# Supplementary Note: Substitutions in a Minibinder to a Pectinesterase Inhibitor Domain-Containing Protein

The target was a pectinesterase inhibitor domain-containing protein from Pentapetalae.

Target sequence: MNSSTSNCHSLSTFHISFFYFIVITSTLLCSSTATRELTNKSKLNTSDFIKTSCGTTLYPKLCIETLSPYSNSIQTSPMELANSALTVSLKGAKSTTNKIAKMSKEESLGPAEAHALTDCVENMEDSVDELQKSLLEMKNLNGPDFEEKMGNVMTWVSAALTDEDTCMDGFQDNSAMNSKVKATIRNYIVNVAQLTSNALALTKNLSSS

Starting binder sequence: DILETYEGLSDLQLALFAALRETDPEDGELRRAIKEAISAVNKALASIYRRSPEVRRELARRAGVR

Structure prediction before any mutation:
Amino acid sequence: MNSSTSNCHSLSTFHISFFYFIVITSTLLCSSTATRELTNKSKLNTSDFIKTSCGTTLYPKLCIETLSPYSNSIQTSPMELANSALTVSLKGAKSTTNKIAKMSKEESLGPAEAHALTDCVENMEDSVDELQKSLLEMKNLNGPDFEEKMGNVMTWVSAALTDEDTCMDGFQDNSAMNSKVKATIRNYIVNVAQLTSNALALTKNLSSS
Amino acid sequence: DILETYEGLSDLQLALFAALRETDPEDGELRRAIKEAISAVNKALASIYRRSPEVRRELARRAGVR
Repeated sequence: MNSSTSNCHSLSTFHISFFYFIVITSTLLCSSTATRELTNKSKLNTSDFIKTSCGTTLYPKLCIETLSPYSNSIQTSPMELANSALTVSLKGAKSTTNKIAKMSKEESLGPAEAHALTDCVENMEDSVDELQKSLLEMKNLNGPDFEEKMGNVMTWVSAALTDEDTCMDGFQDNSAMNSKVKATIRNYIVNVAQLTSNALALTKNLSSS
Repeated sequence: DILETYEGLSDLQLALFAALRETDPEDGELRRAIKEAISAVNKALASIYRRSPEVRRELARRAGVR
């Protein structure tokens, strides 16, 4: 309990009368209450759970930022954490699909760019479908089919991540393609792929133990 | 230990996806090689999951289902 121990030594509170309350409560709390204070707050337990679980992902800051808004539904449930991560990934995949679809219809694109973007939209639509199926299965894991459903979820989330990364394949054959278009698509794909990677990690291994 | 093997392959899978995202999109040979590695790891993970009650029980425990 290293952070609680460091919070116990207030250094310069002995002078002012308002500080005498702090010193007295600090010494009493320090001797009896450091673990109590940390473990009794439901909201703090939820925040610690999300932070600790996100530490097992490749993108822990993104994980914390995108899952903290779901704190009330997550609480300390590994299942709800994975459900929320899949929800975030699905929303990101839908948003990315829409952005790429709009780009694919711009008049200024050459035929090769429009074709590559259209193929990428198809890959992203497959990812959306796979993430939707995964989320539905996760919400129905109770029952005799648990092992089959969990296997399906892990397969579909992995496939979704593959589809998202495959979107970039169309650009390798178009060396004349506009570098701004390539960079824009890469930025969109990196963002959603990181969300889906975190969802996969949380689905497969919700804690390191 | 089959659980430790499963967890190691799961970490490798995520790392391979990350590596794929870091490759130059125009380096098709490297990207294809990484995708083949991902496919192999996926097959191994699926096989272990299907064949190992220990792995299935542990994942059920982590999910809050027994």

Structures and effects alike were derived by computation from modelled interfaces; none was measured in an experiment.

## Trial 1: A60F

Affinity annotation (A60F): predicted decline from the reference, which was here the starting design. A60 lay in helix 3 of the binder and packed against F146 of the target. The model did not place F60 reliably, so its new contacts could not be read. Phenylalanine is much larger than alanine, and a plausible inference is that the space beside F146 was too small for it. The starting design remained the reference.

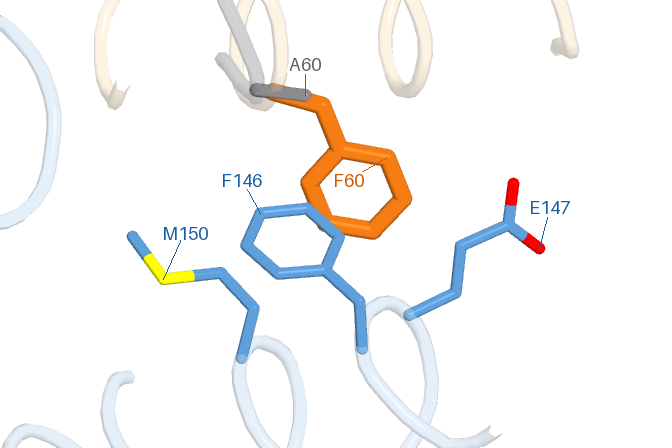
Close-up of A60F laid onto the earlier design's pose, with the old side chain in gray, the new one in orange and target residues F146, E147 and M150 in blue. Dashes in these pictures mark polar contacts in a single prediction; the description keeps to bonds found in a majority of the models.

## Trial 2: E22A

The binder bearing E22A was predicted to outperform the reference. Position 22 was near the end of helix 1. E22 had made no lasting contact with the target, and A22 came only loosely near the target's R186. The contacts therefore do not explain the gain, particularly as an acidic side chain might have been expected to suit a nearby arginine. The substitution was carried forward, and the design with A22 became the reference.

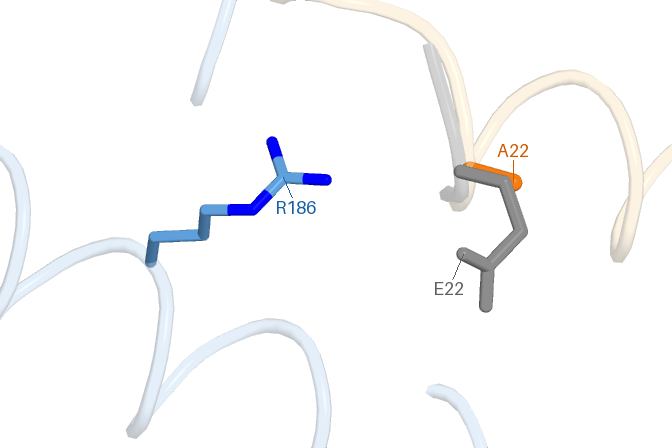
Close-up of E22A, with target residue R186 drawn.

## Trial 3: F17L/A18V

According to the prediction, the F17L/A18V variant binds the target far worse than the reference. Both positions were in helix 1. F17 had packed against the target's L161 and T162, while A18 had touched L58 and Y59 only lightly. Neither L17 nor V18 was placed with confidence. The pair replaced an aromatic side chain with a smaller aliphatic one and enlarged a small neighbor, and this trial alone cannot say which change did the harm. The reference was unchanged.

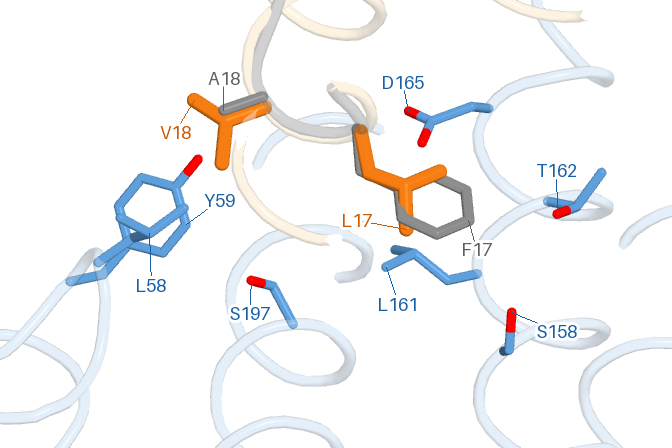
Close-up of F17L/A18V laid onto the earlier design's pose, with target residues L58, Y59, S158, L161, T162, D165 and S197 drawn.

## Trial 4: P25L

In silico, P25L should raise affinity for the target. P25 sat in the loop after helix 1, packing against the target's M168 and R186, and its backbone hydrogen-bonded to Q172. L25 kept that backbone bond and packed against M168, F171 and Q172. Elsewhere, the binder's R31 lost a hydrogen bond to the backbone of D165. The likely reason for the net gain is that leucine offered a flexible hydrophobic side chain to M168 and F171. L25 was carried forward into the new reference.

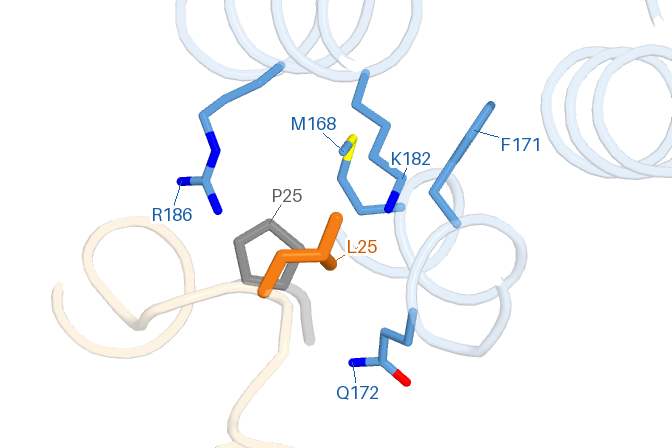
Close-up of P25L, with target residues M168, F171, Q172, K182 and R186 drawn.

## Trial 5: A18V

Affinity annotation (A18V): large predicted decline from the reference. This was one half of the earlier F17L/A18V pair, now tested alone and in a reference that carried L25. A18 made only light contact with the target's L58 and Y59, and V18 again had no reliable placement. The added bulk of valine was probably poorly tolerated in helix 1. A18V alone was thus enough for a large predicted loss, which leaves the share of F17L in the earlier pair unknown. The reference stood.

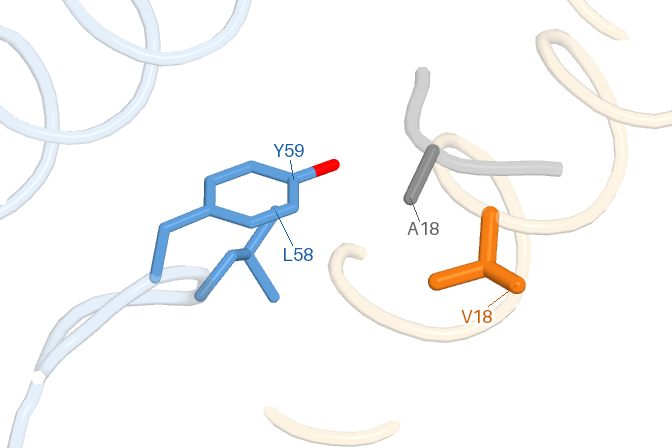
Close-up of A18V, with target residues L58 and Y59 drawn.

## Trial 6: L59K

The binder bearing L59K was predicted to underperform the reference by a wide margin. L59, in helix 3, had packed against the target's M154. K59 was left with only loose contacts to F146, M150, M154 and S207. Three of these four residues are hydrophobic, so a charged side chain was probably a poor substitute for leucine. The reference kept L59.

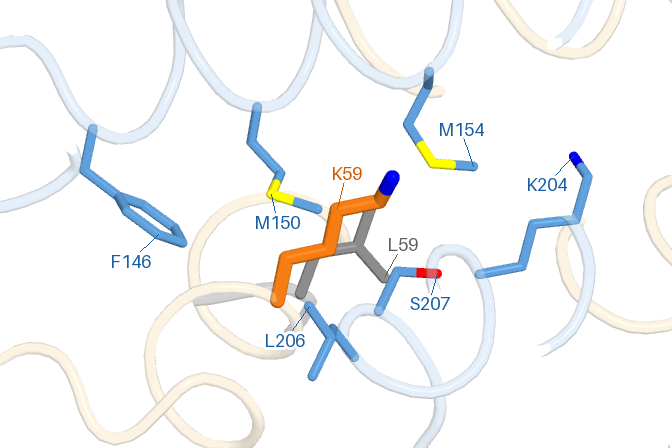
Close-up of L59K, with target residues F146, M150, M154, K204, L206 and S207 drawn.

## Trial 7: R31K

According to the prediction, the R31K variant binds the target far worse than the reference. R31, in helix 2, had formed a salt bridge with the target's D169. K31 retained the positive charge but could not be placed reliably. Charge alone therefore seems not to have been sufficient; arginine's larger head group, able to form more hydrogen bonds than lysine's, may have mattered. R31 was retained in the reference.

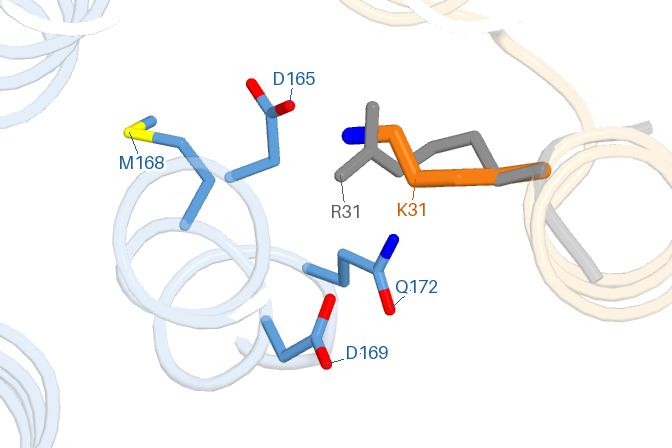
Close-up of R31K laid onto the earlier design's pose, with target residues D165, M168, D169 and Q172 drawn.

## Trial 8: F17T

In silico, F17T should greatly lower affinity for the target. In the reference, F17 of helix 1 packed against L161 and T162 of the target. The model gave no dependable position for T17. Threonine is smaller and more polar than phenylalanine, so it probably could not replace the hydrophobic surface that F17 had offered to L161. The reference was not altered.

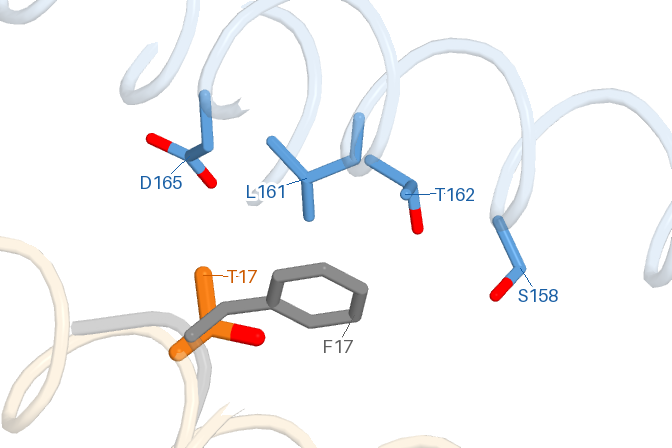
Close-up of F17T laid onto the earlier design's pose, with target residues S158, L161, T162 and D165 drawn.

## Trial 9: R62Q

Affinity annotation (R62Q): predicted decline from the reference. R62 lay in helix 3, where it hydrogen-bonded to the target's N205 and packed against L206. Q62 still packed against L206, added S207, and made a hydrogen bond to the backbone of S207. One hydrogen bond had in effect been exchanged for another, so the listed contacts do not clearly account for the loss. R62 stayed in the reference.

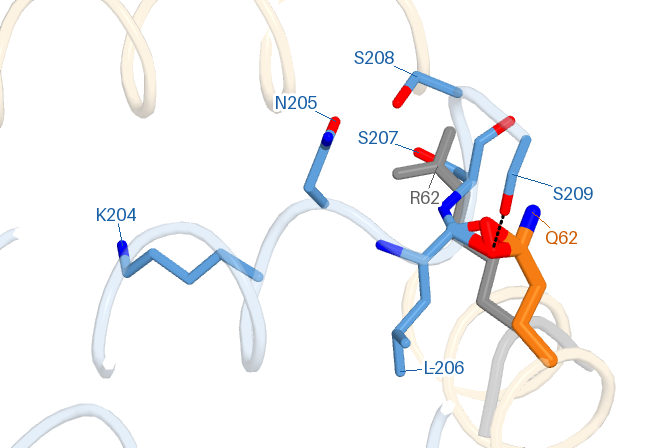
Close-up of R62Q, with target residues K204, N205, L206, S207, S208 and S209 drawn.

## Trial 10: R21F/Y49W

The binder bearing R21F/Y49W was predicted to outperform the reference by a wide margin. R21, in helix 1, had formed a salt bridge with the target's D165, hydrogen-bonded to Y59, and packed against D165 and A193. F21 gave up the two polar side-chain interactions but packed against L161, E164, D165, M168, I189 and A193. The backbone hydrogen bond from position 21 to R186 persisted. In helix 2, W49 kept Y49's hydrogen bond to the backbone of E147 and its packing against E147, G151 and M154, and it added M150. Greater hydrophobic contact at both sites is a reasonable explanation, but the two contributions were not separated. Both substitutions entered the new reference.

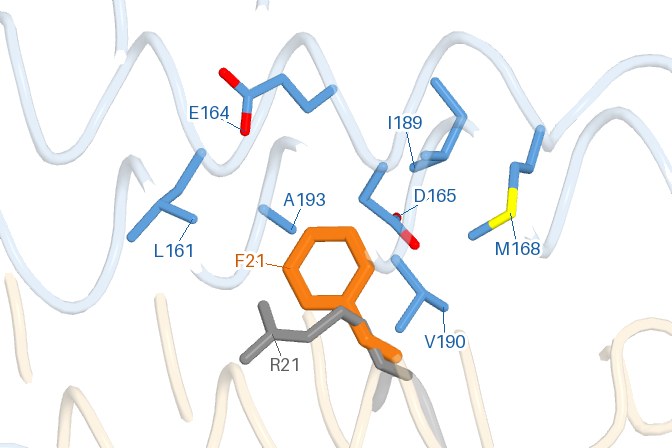
Close-up of R21F, with target residues L161, E164, D165, M168, I189, V190 and A193 drawn.

## Trial 11: L45K

According to the prediction, the L45K variant binds the target worse than the reference. L45, in helix 2, had been only lightly in contact with the target's K204, and K45 was only lightly in contact with M154. Elsewhere, the binder's D11 gained a salt bridge with K204, and L25 gained a backbone hydrogen bond to Q172. W49, however, lost both its hydrogen bond to the backbone of E147 and its packing against M154. These losses at W49 may have outweighed the gains. L45 was kept in the reference.

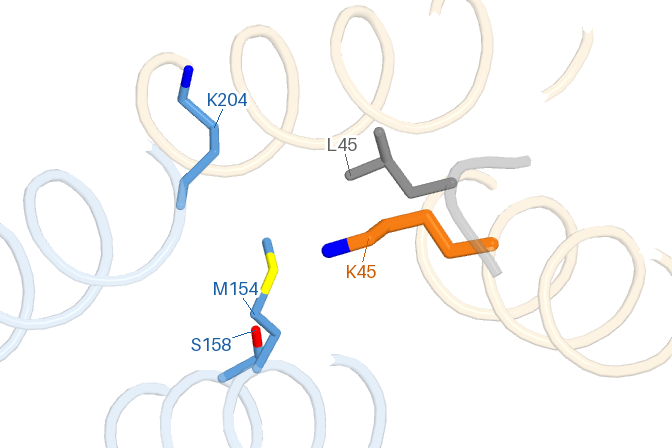
Close-up of L45K, with target residues M154, S158 and K204 drawn.

## Trial 12: A22L/R31Q

In silico, A22L/R31Q should greatly lower affinity for the target. In helix 1, A22 had made a backbone hydrogen bond to R186, whereas L22 only brushed that residue. In helix 2, R31 had formed salt bridges with D165 and D169 and a hydrogen bond to Q172; Q31 retained only a light contact with Q172. F21 also lost its packing against E164. Glutamine is neutral and cannot form a salt bridge with either aspartate, which probably contributed, though the effect of A22L was not isolated. The reference was unchanged.

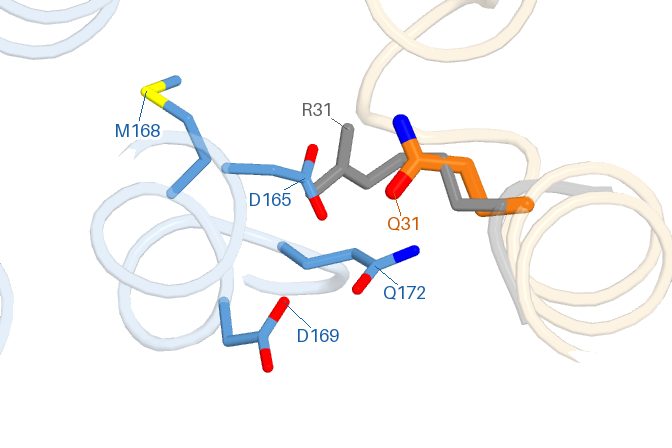
Close-up of R31Q, with target residues D165, M168, D169 and Q172 drawn.

## Trial 13: L59Y

Affinity annotation (L59Y): predicted improvement over the reference. L59 of helix 3 had packed against the target's M154 and K204. Y59 packed against K204 alone. The binder's R62 gained a backbone-to-backbone hydrogen bond with S208, while R31 lost its salt bridge with D169. An aromatic ring can pack favorably against a lysine side chain, which may have helped here. Y59 was carried forward into the new reference.

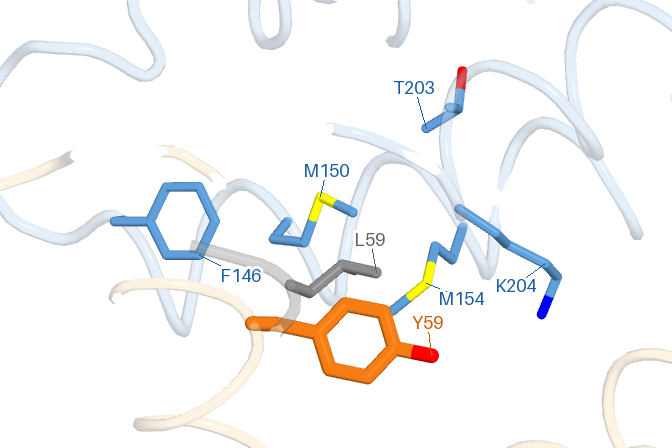
Close-up of L59Y, with target residues F146, M150, M154, T203 and K204 drawn.

## Trial 14: F21Y

The binder bearing F21Y was predicted to perform like the reference. F21 had packed against L161, E164, D165, M168, I189 and A193 of the target. Y21 made side-chain hydrogen bonds to the backbones of L161 and D165, and packed against E164, D165, M168, V190 and A193. The backbone bond to R186 remained, and F17 gained packing against S158. The new polar contacts may simply have offset the lost packing against L161 and I189. F21 was retained in the reference.

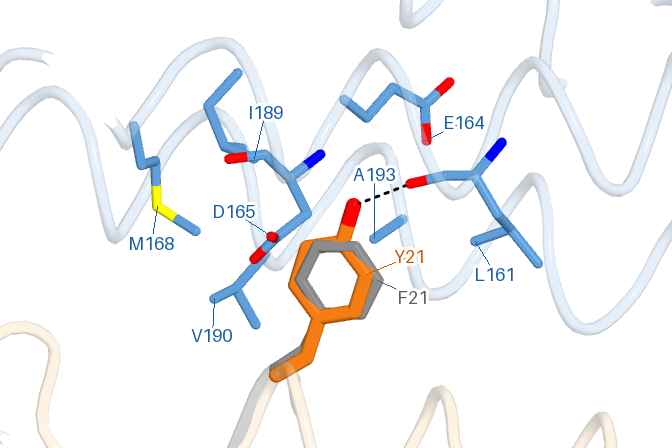
Close-up of F21Y, with target residues L161, E164, D165, M168, I189, V190 and A193 drawn.

## Trial 15: F21L

According to the prediction, the F21L variant binds the target about as well as the reference. L21 kept the backbone hydrogen bond to R186, but of the residues F21 had packed against, only A193 remained. So large a reduction in packing would ordinarily suggest weaker binding, and the contacts do not explain why none was predicted. The reference kept F21.

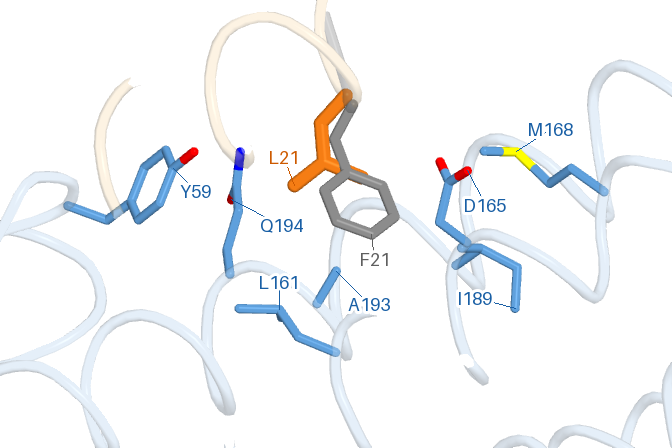
Close-up of F21L, with target residues Y59, L161, D165, M168, I189, A193 and Q194 drawn.

## Trial 16: V65T

In silico, V65T should not appreciably alter affinity for the target. V65, in the loop near the binder's C-terminus, had packed against the target's N142 and F146. T65 kept F146 and lost N142. The two side chains are similar in size, which may explain the tolerance. The reference was left as it was.

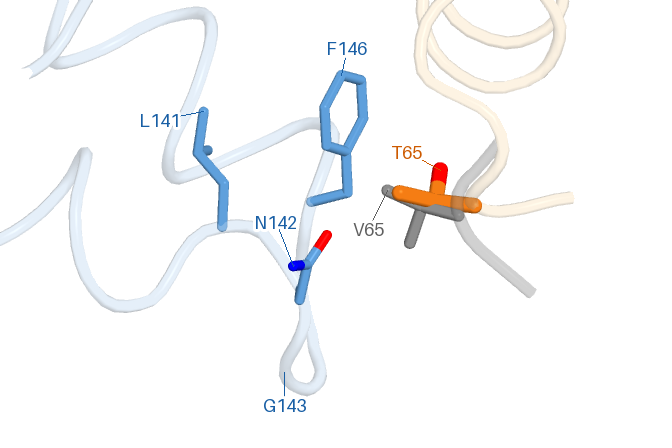
Close-up of V65T, with target residues L141, N142, G143 and F146 drawn.

## Final design

The best design overall was the reference formed at L59Y. It carried E22A, P25L, R21F, Y49W and L59Y, and was predicted to bind far better than the starting design.

Final binder sequence: DILETYEGLSDLQLALFAALFATDLEDGELRRAIKEAISAVNKALASIWRRSPEVRREYARRAGVR

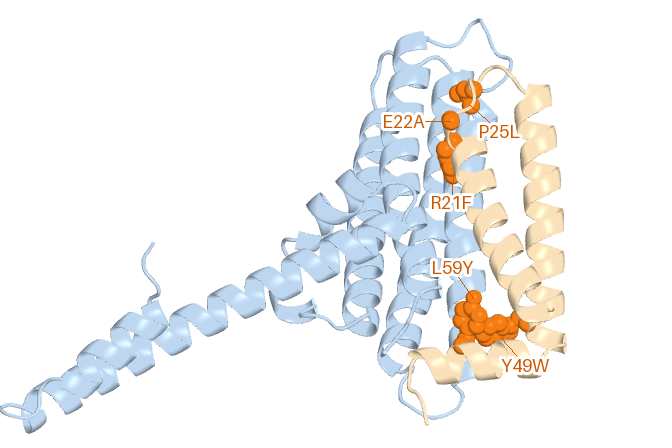
The whole final complex, with the target in pale blue, the binder in pale orange and the side chains that differ from the start shown as orange spheres.

## What this target wants from a binder

The predictions favor a hydrophobic helix 1 against the target's L161, M168, I189 and A193. Position 17 should stay phenylalanine: threonine was predicted to be far worse, and leucine was tried only alongside the harmful A18V. Position 18 should stay small. Position 21 accepted phenylalanine, tyrosine or leucine about equally; their advantage over arginine is likely but unproven, because R21F arrived with Y49W. Tryptophan at position 49, beside E147, M150, G151 and M154, carries the same doubt. At position 25, leucine was favored over proline near M168.

Arginine at position 31 appears important opposite D165 and D169. Lysine alone was predicted to be far worse, and glutamine also failed, though only in company with A22L. At position 22, alanine was favored over glutamate for reasons the contacts do not show.

In helix 3, position 59 favored tyrosine over leucine, and leucine over lysine, near M154 and K204. Arginine was preferred to glutamine at position 62, and alanine to phenylalanine at position 60, beside F146. Position 65 tolerated valine or threonine.

The predictions advise against added bulk at positions 18 and 60, and against lysine at positions 45 and 59. In the final model, K35 also paired with D165 and D169, R56 with E147, and E26 with K182. These charged pairs seem worth keeping, although none of the three binder positions was tested.